Fitting a nanobody to an acyl carrier protein

The surface this nanobody covers is a largely helical patch, with an adjoining loop, on an acyl carrier protein from Desulfuromonadales. Acidic and nonpolar side chains lie side by side across it.

Target sequence: MTTHSFAKDIDETTENHQRITKRFVQILNEQWGIDKEKVSGESYFLRDFGADSLDVIELVMALEEDFDIEIYDAEWEKITTVNSVIELIIDKEDRRYYRLY

Starting nanobody: EVQLVESGGGQVETGGSLRLSCQASGSVSSIKRMAWFRQRPGKEREFVATIRISSGRTTYGSSVKGRFTISRDNAKSTVYLQMNSLKPEDTAVYYCYAWLGGTVSWGQGTQVTVSS

The two are predicted to dock like this:
């Protein structure tokens, strides 16, 4: 069993990134029983956590509710790793405040 | 608590169309999202389409995008799946799904068979 603590990488990130990471790791623990110490940013949901495609879709629905965000069509099918989800949530929260280019 | 009943399945030729219906009953005001999933022979159940109740926003699986349309009649607590340009690969049992924010409800499924 490989442990790669994602919490050790948080020291180099913003306070907002740390908040999102902590909450997402808690959701993984609540939904799938994943030990926090077994989660890394590079963890792959299907390969490393045994989640099938239905599990991932239900996770997305939980994330939309928990973070009060909308995850669009093109984004649903690209969600594969812990890091990809964290980055998506960060982007969604930033856009919720109506940032312009 | 929500019960879901699917209808509208059947056999159709390649290129044809079908419309599936799913009627919800029980605590329907608690539903936050409704969806269609399918299970093709020998495969895991897979996502087809969903509609978020709060916004009406729809999302589709890549294999059905542009061909299938999910819609809802809020007055009748019913969701539909309009399936156009059907292919043999669309042959599956189609399941209605409701998410209530922490619990889920599944229908019993309806068979769709697309013949060559």
């Amino acid at each position: 069993m490989t442990t790669h603590s994602f919490a050790k990488d948080i020291d180099e990130t913003t306070e907002n990134h740390q908040r999102i990471t902590k909450r997402f790791v808690q959701i993984l623990n609540e939904q799938w029983g994943i030990d926090k110490e077994k989660v890394s940013g590079e963890s792959y949901f299907l390969r490393d956590f045994g989640a099938d495609s239905l599990d991932v879709i239900e996770l997305v629905m939980a994330l939309e509710e928990d973070f009060d965000i909308e995850i669009y069509d093109a984004e649903w099918e690209k969600i594969t790793t812990v890091n990809s989800v964290i980055e998506l949530i960060i982007d969604k929260e930033d856009r919720r405040y109506y940032r312009l280019y | 608590e929500v019960q879901l009943v699917e209808s509208g399945g059947g056999q159709v030729e390649t290129g044809g169309s079908l419309r599936l219906s799913c009627q919800a009953s029980g605590s329907v005001s608690s539903i936050k999202r409704m969806a269609w999933f399918r299970q093709r022979p020998g495969k895991e159940r897979e996502f087809v389409a969903t509609i978020r109740i709060s916004s009406g926003r729809t999302t589709y699986g890549s294999s059905v995008k542009g061909r299938f349309t999910i819609s809802r009649d809020n007055a009748k607590s019913t969701v539909y799946l309009q399936m156009n340009s059907l292919k043999p690969e669309d042959t599956a049992v189609y399941y209605c799904y409701a998410w209530l924010g922490g619990t889920v409800s599944w229908g019993q499924g309806t068979q769709v068979t697309v013949s060559s």

All structures and binding outcomes here are computed predictions, and none comes from an assay. Numbering runs sequentially along each chain, without an antibody scheme. Each substitution is made in the binder's best version so far, the current lead, and compared with it.

What happens with K32Y, in the binder's first binding loop, CDR1? It underperforms the starting design in silico. Neither version can be placed reliably on the target, so contacts cannot explain the result. Lys32 stays.

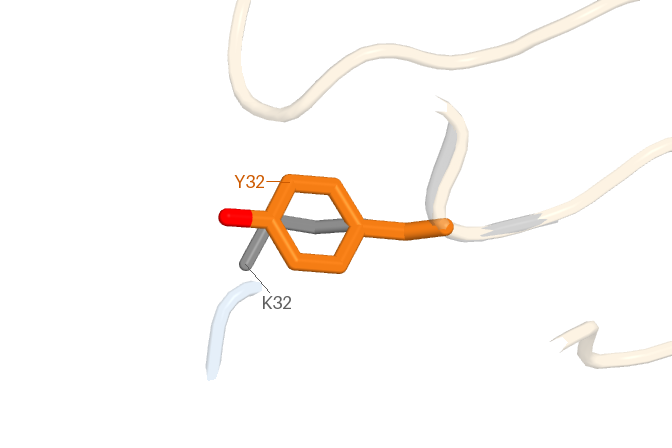
K32Y is shown with the old binder laid onto the new pose, the old side chain gray and the new orange; target residues, blue in other close-ups, are too distant to draw. Only one of the repeated predictions is pictured each time, with dashes for its possible hydrogen bonds; only those that persist from model to model count as bonds in the text.

How does R33N, next door in CDR1, fare? It outperforms the start in silico and becomes the current lead. The binder now takes up a defined position, with Asn33 against target Met61. A short, neutral side chain may fit here more easily than a long arginine.

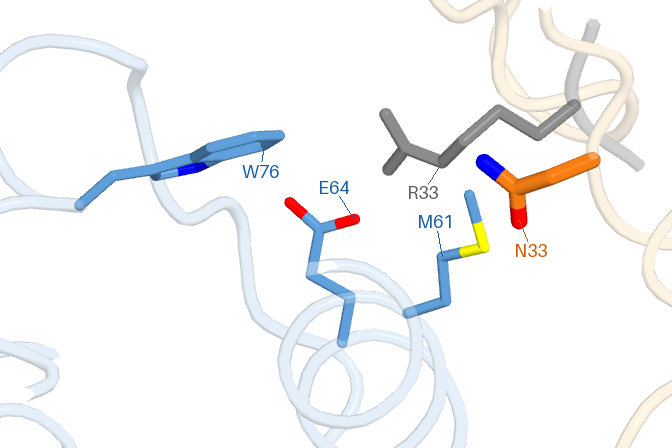
R33N is shown with target Met61, Glu64 and Trp76.

What does R52L do in CDR2? It underperforms badly in silico and is dropped. Binder Arg52 forms a salt bridge with target Glu65, rests against Glu64 and hydrogen bonds to the backbone of Glu64 and Ile69. Leucine's side chain offers neither charge nor hydrogen bonds, which probably explains why no dependable complex emerges.

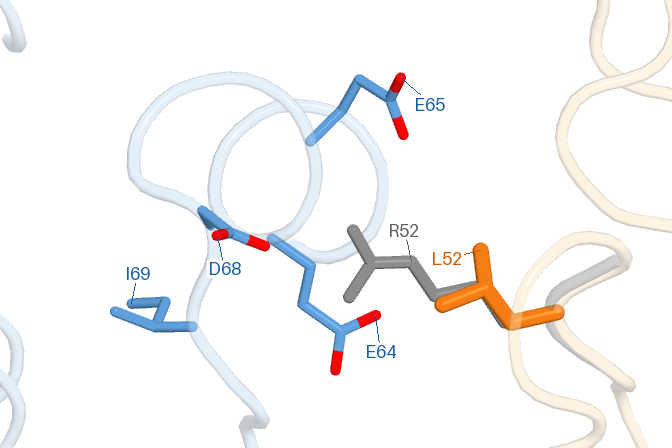
R52L is laid onto the earlier pose beside target Glu64, Glu65, Asp68 and Ile69.

And R57I, further along CDR2? This variant underperforms in silico, so Arg57 remains. The arginine makes a salt bridge with target Glu64, hydrogen bonds to the Ile71 backbone and lies against Glu70 and Tyr72. Isoleucine keeps only the last two contacts. Binder Arg52 also loses its hold on target Glu64 and its salt bridge to Glu65, so the cost may extend beyond the substituted position.

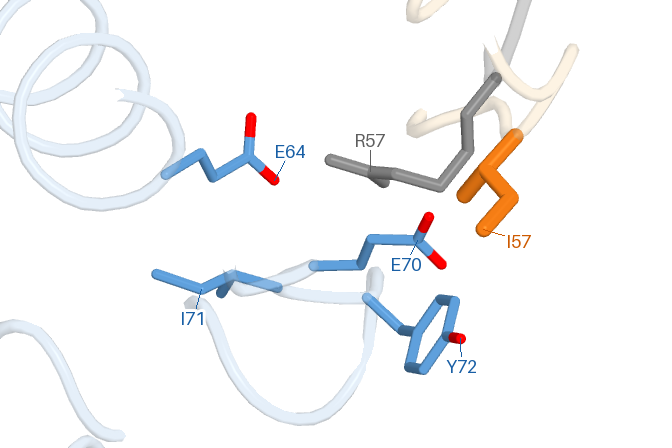
R57I is shown with target Glu64, Glu70, Ile71 and Tyr72.

Back in CDR1, what follows from K32F? It underperforms by a wide margin in silico and is discarded. Binder Lys32 lies along target Glu65 and pairs with its charge, whereas the phenylalanine variant has no trustworthy placement. Together with the tyrosine trial, this suggests that aromatic rings suit the position poorly.

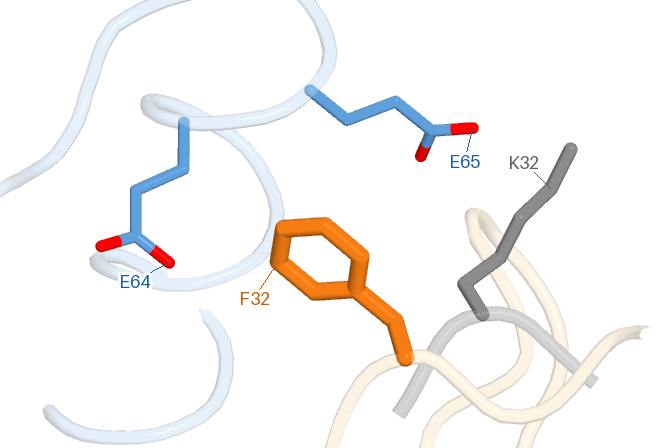
K32F is shown with target Glu64 and Glu65.

How does R57F in CDR2 compare? It strongly outperforms in silico, making R33N/R57F the current lead. Phenylalanine gives up arginine's salt bridge and backbone hydrogen bond but packs across target Glu64, Glu70, Ile71 and Tyr72. Elsewhere, binder Lys65 gains contact with target Asp73, while binder Lys32 loses its salt bridge. Even glutamates have nonpolar stems, and a broad, flat ring apparently uses this surface better than arginine or the smaller, branched isoleucine.

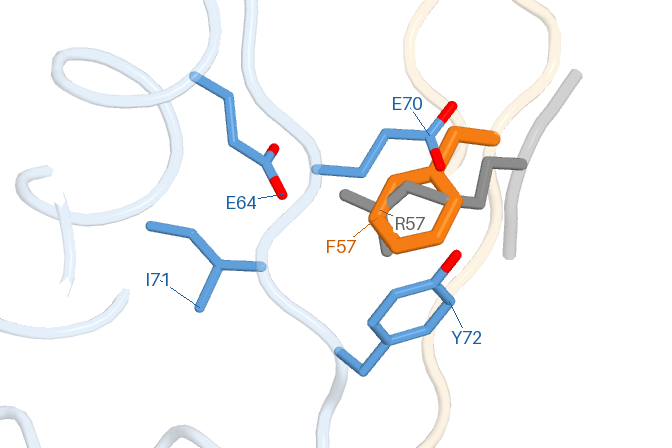
R57F is shown with target Glu64, Glu70, Ile71 and Tyr72.

What is the effect of N33M in CDR1? The variant underperforms severely in silico, and Asn33 is kept. Asparagine sits against target Met61, but with methionine the binder's placement becomes uncertain. A nonpolar neighbor is evidently not enough to favor a long, nonpolar side chain here.

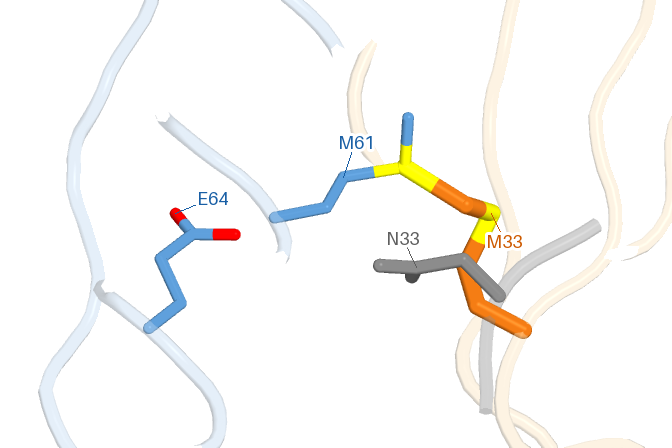
N33M is shown with target Met61 and Glu64.

Where does F57H leave CDR2? It underperforms the current lead in silico and is set aside. Histidine hydrogen bonds to the backbone of target Ile71 and still meets Glu70 and Tyr72, but loses phenylalanine's packing against Glu64 and Ile71. The new bond seems not to repay that loss.

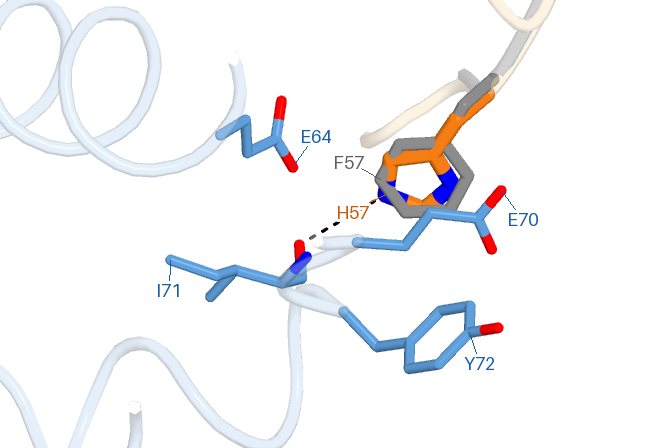
F57H is shown with target Glu64, Glu70, Ile71 and Tyr72.

What about Y97R, in CDR3? It underperforms heavily in silico, so Tyr97 stays. The tyrosine hydrogen bonds to target Glu58 and presses against both Glu58 and Met61. Arginine could in principle pair with the glutamate, yet it yields no reliable complex. The ring's shape probably matters more than an opposite charge.

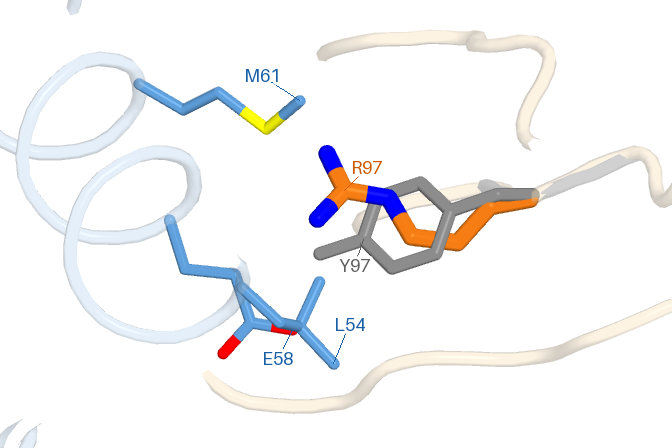
Y97R is laid onto the earlier pose beside target Leu54, Glu58 and Met61.

What comes of N33H in CDR1? It outperforms in silico, and the current lead now carries His33 and Phe57. Asparagine meets only target Met61. Histidine packs against Met61, Glu64 and Glu65, and hydrogen bonds to Glu65 and the Met61 backbone. A compact polar ring appears to fill the space while satisfying nearby polar groups.

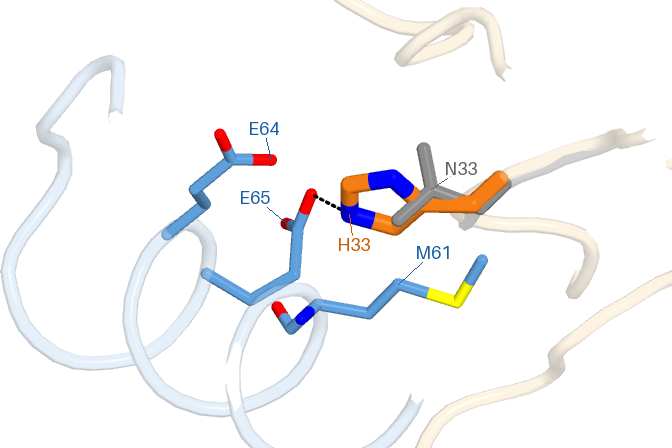
N33H is shown with target Met61, Glu64 and Glu65.

How does the design respond to V104R in CDR3? It runs about level in silico and is not carried forward. Valine only grazes target Glu58, whereas arginine packs against it and adds a salt bridge, and binder Trp99 reaches it too. The extra contacts bring no clear benefit, perhaps because stripping water from the charges offsets their attraction.

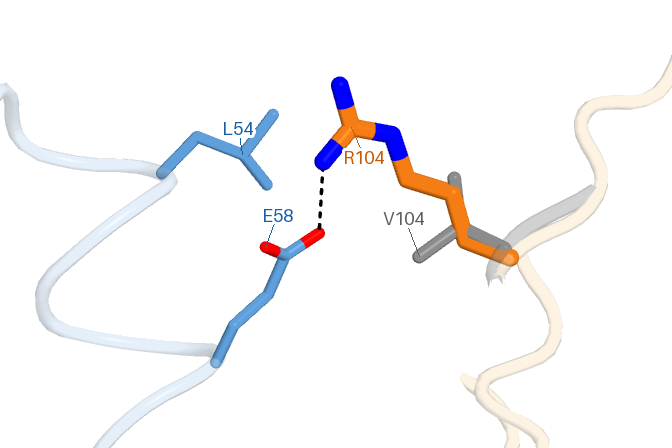
V104R is shown with target Leu54 and Glu58.

What does T50S bring to CDR2? It roughly matches the current lead in silico, and Thr50 is retained. Both threonine and serine merely brush target Met61, so the methyl group that distinguishes them seems to matter little.

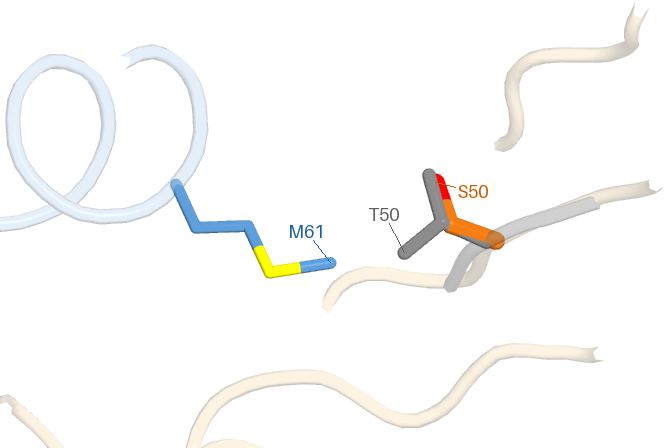
T50S is shown with target Met61.

How does W99Q in CDR3 turn out? It underperforms sharply in silico and is rejected. Binder Trp99 spans target Met61, Ala62 and Glu65, and with glutamine the model finds no convincing arrangement. A narrow polar side chain presumably cannot replace that broad ring.

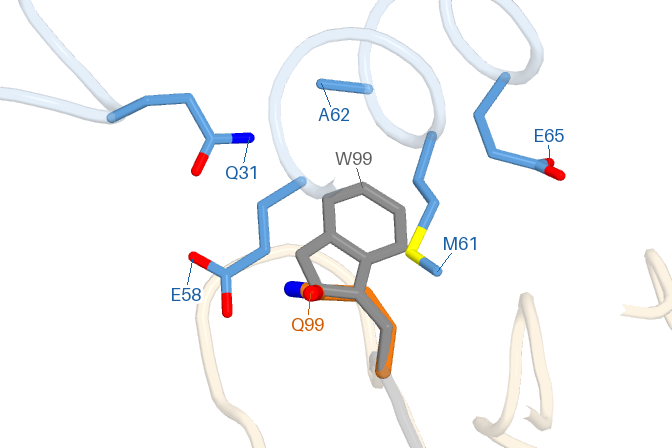
W99Q is laid onto the earlier pose beside target Gln31, Glu58, Met61, Ala62 and Glu65.

What happens when F57Y adds a hydroxyl to the CDR2 ring? The design underperforms in silico, leaving Phe57 in place. Tyrosine preserves the contacts with target Glu70, Ile71 and Tyr72 but loses Glu64, and binder Thr59 no longer packs against target Tyr72. Accommodating the hydroxyl may shift the ring and its neighbors.

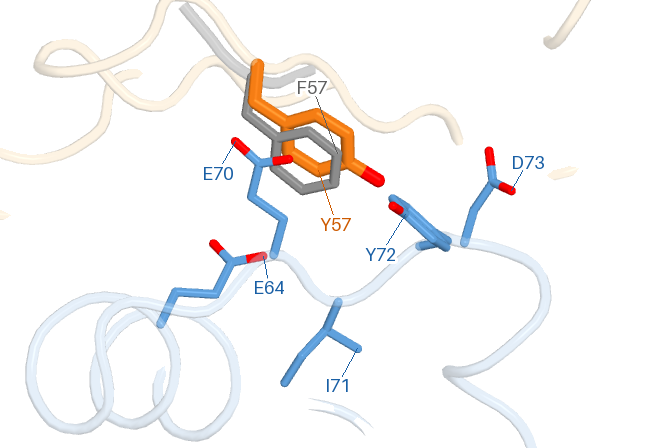
F57Y is shown with target Glu64, Glu70, Ile71, Tyr72 and Asp73.

How does R52L fare now that His33 and Phe57 are present? Again it greatly underperforms in silico and is dropped. In the current lead, Arg52 forms salt bridges with target Glu65 and Asp68 and hydrogen bonds to the Glu64 backbone. Leucine leaves the placement unresolved, so the gains elsewhere apparently cannot stand in for these links.

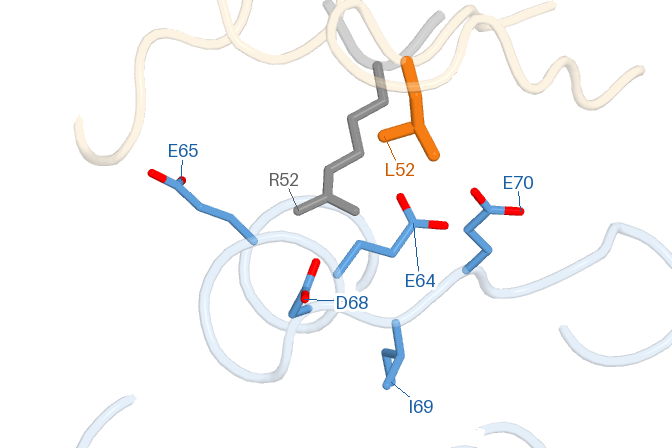
R52L is shown with target Glu64, Glu65, Asp68, Ile69 and Glu70.

And R52P at the same position? It too underperforms drastically in silico and is discarded. No reliable complex is predicted. Proline cannot reproduce arginine's salt bridges or hydrogen bond, and its constrained backbone may also distort CDR2.

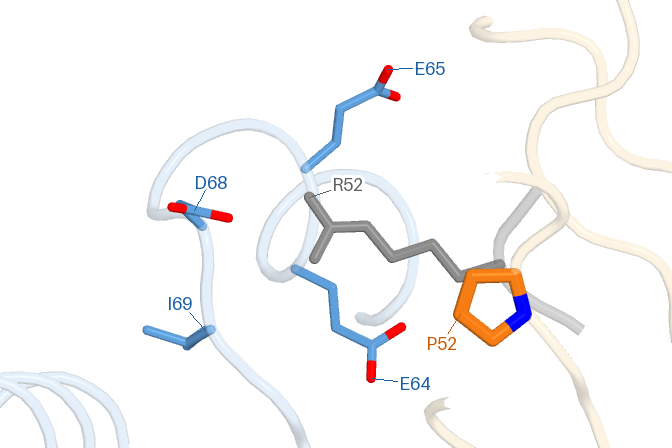
R52P is shown with target Glu64, Glu65, Asp68 and Ile69.

What does R52N give? It underperforms in silico, though by less than leucine or proline, and Arg52 stays. Asparagine hydrogen bonds to target Glu65 but lacks both salt bridges and the backbone bond. Polarity seems to recover part of what arginine provides through reach and charge.

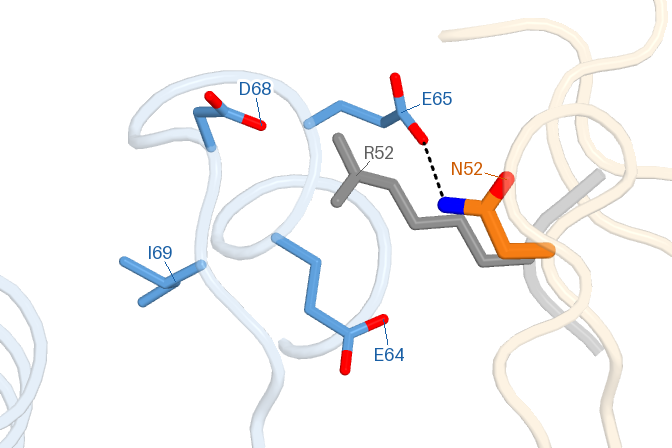
R52N is shown with target Glu64, Glu65, Asp68 and Ile69.

What results from H33K in CDR1? It underperforms by a large margin in silico, so His33 remains. Lysine keeps the packing against target Met61, Glu64 and Glu65 and the bond to the Met61 backbone, trading the Glu65 hydrogen bond for a salt bridge with Glu64. These contacts do not explain so large a drop. Since arginine and methionine also fare poorly here, length and flexibility may be the shared problem.

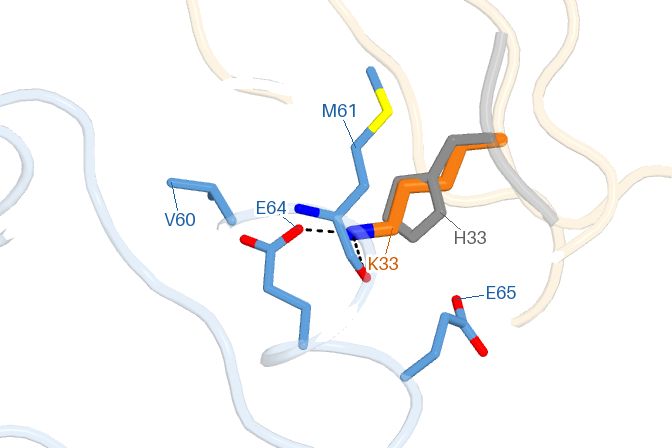
H33K is shown with target Val60, Met61, Glu64 and Glu65.

The best design overall is R33H/R57F, which far outperforms the start in silico and has a confidently predicted interface.

Final sequence: EVQLVESGGGQVETGGSLRLSCQASGSVSSIKHMAWFRQRPGKEREFVATIRISSGFTTYGSSVKGRFTISRDNAKSTVYLQMNSLKPEDTAVYYCYAWLGGTVSWGQGTQVTVSS

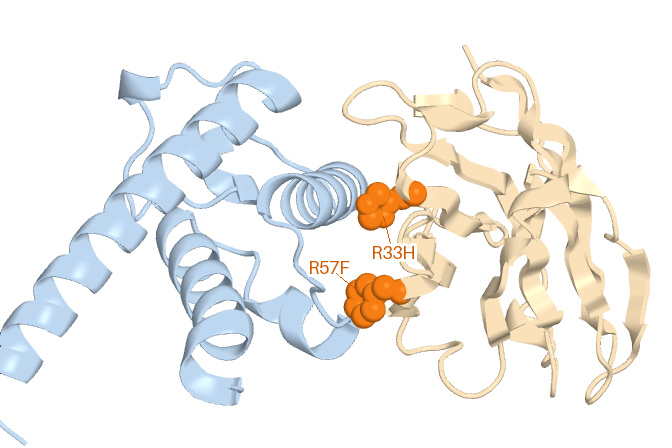
The final complex is shown with the target pale blue, the binder pale orange and the R33H/R57F side chains as orange spheres.

Against this target, the predictions favor rings laid over the helix and loop, together with a well-placed positive charge. Binder position 33 prefers a compact polar ring, histidine, beside target Met61 and Glu65. Position 52 calls for arginine, which reaches target Glu65, Asp68 and the Glu64 backbone. Position 57 does best with phenylalanine, spanning target Glu64 and Glu70 through Tyr72. Binder Tyr97 and Trp99 cover the helix around target Met61 and are worth keeping, as is binder Lys32.

Other modelled contacts go untested by substitution. Binder framework residues Phe37, Phe47 and Trp106 together cover target Leu54, Ile57 and Trp76, while binder Thr59, Tyr60 and Lys65 gather around target Asp73.

In the binder, the predictions disfavor aromatic rings at 32, long flexible chains at 33, neutral replacements at 52, smaller or more polar substitutes for Phe57, and loss of the rings at 97 and 99. Although the surface is acidic, adding positive charge at 33, 97 or 104 brings no predicted gain.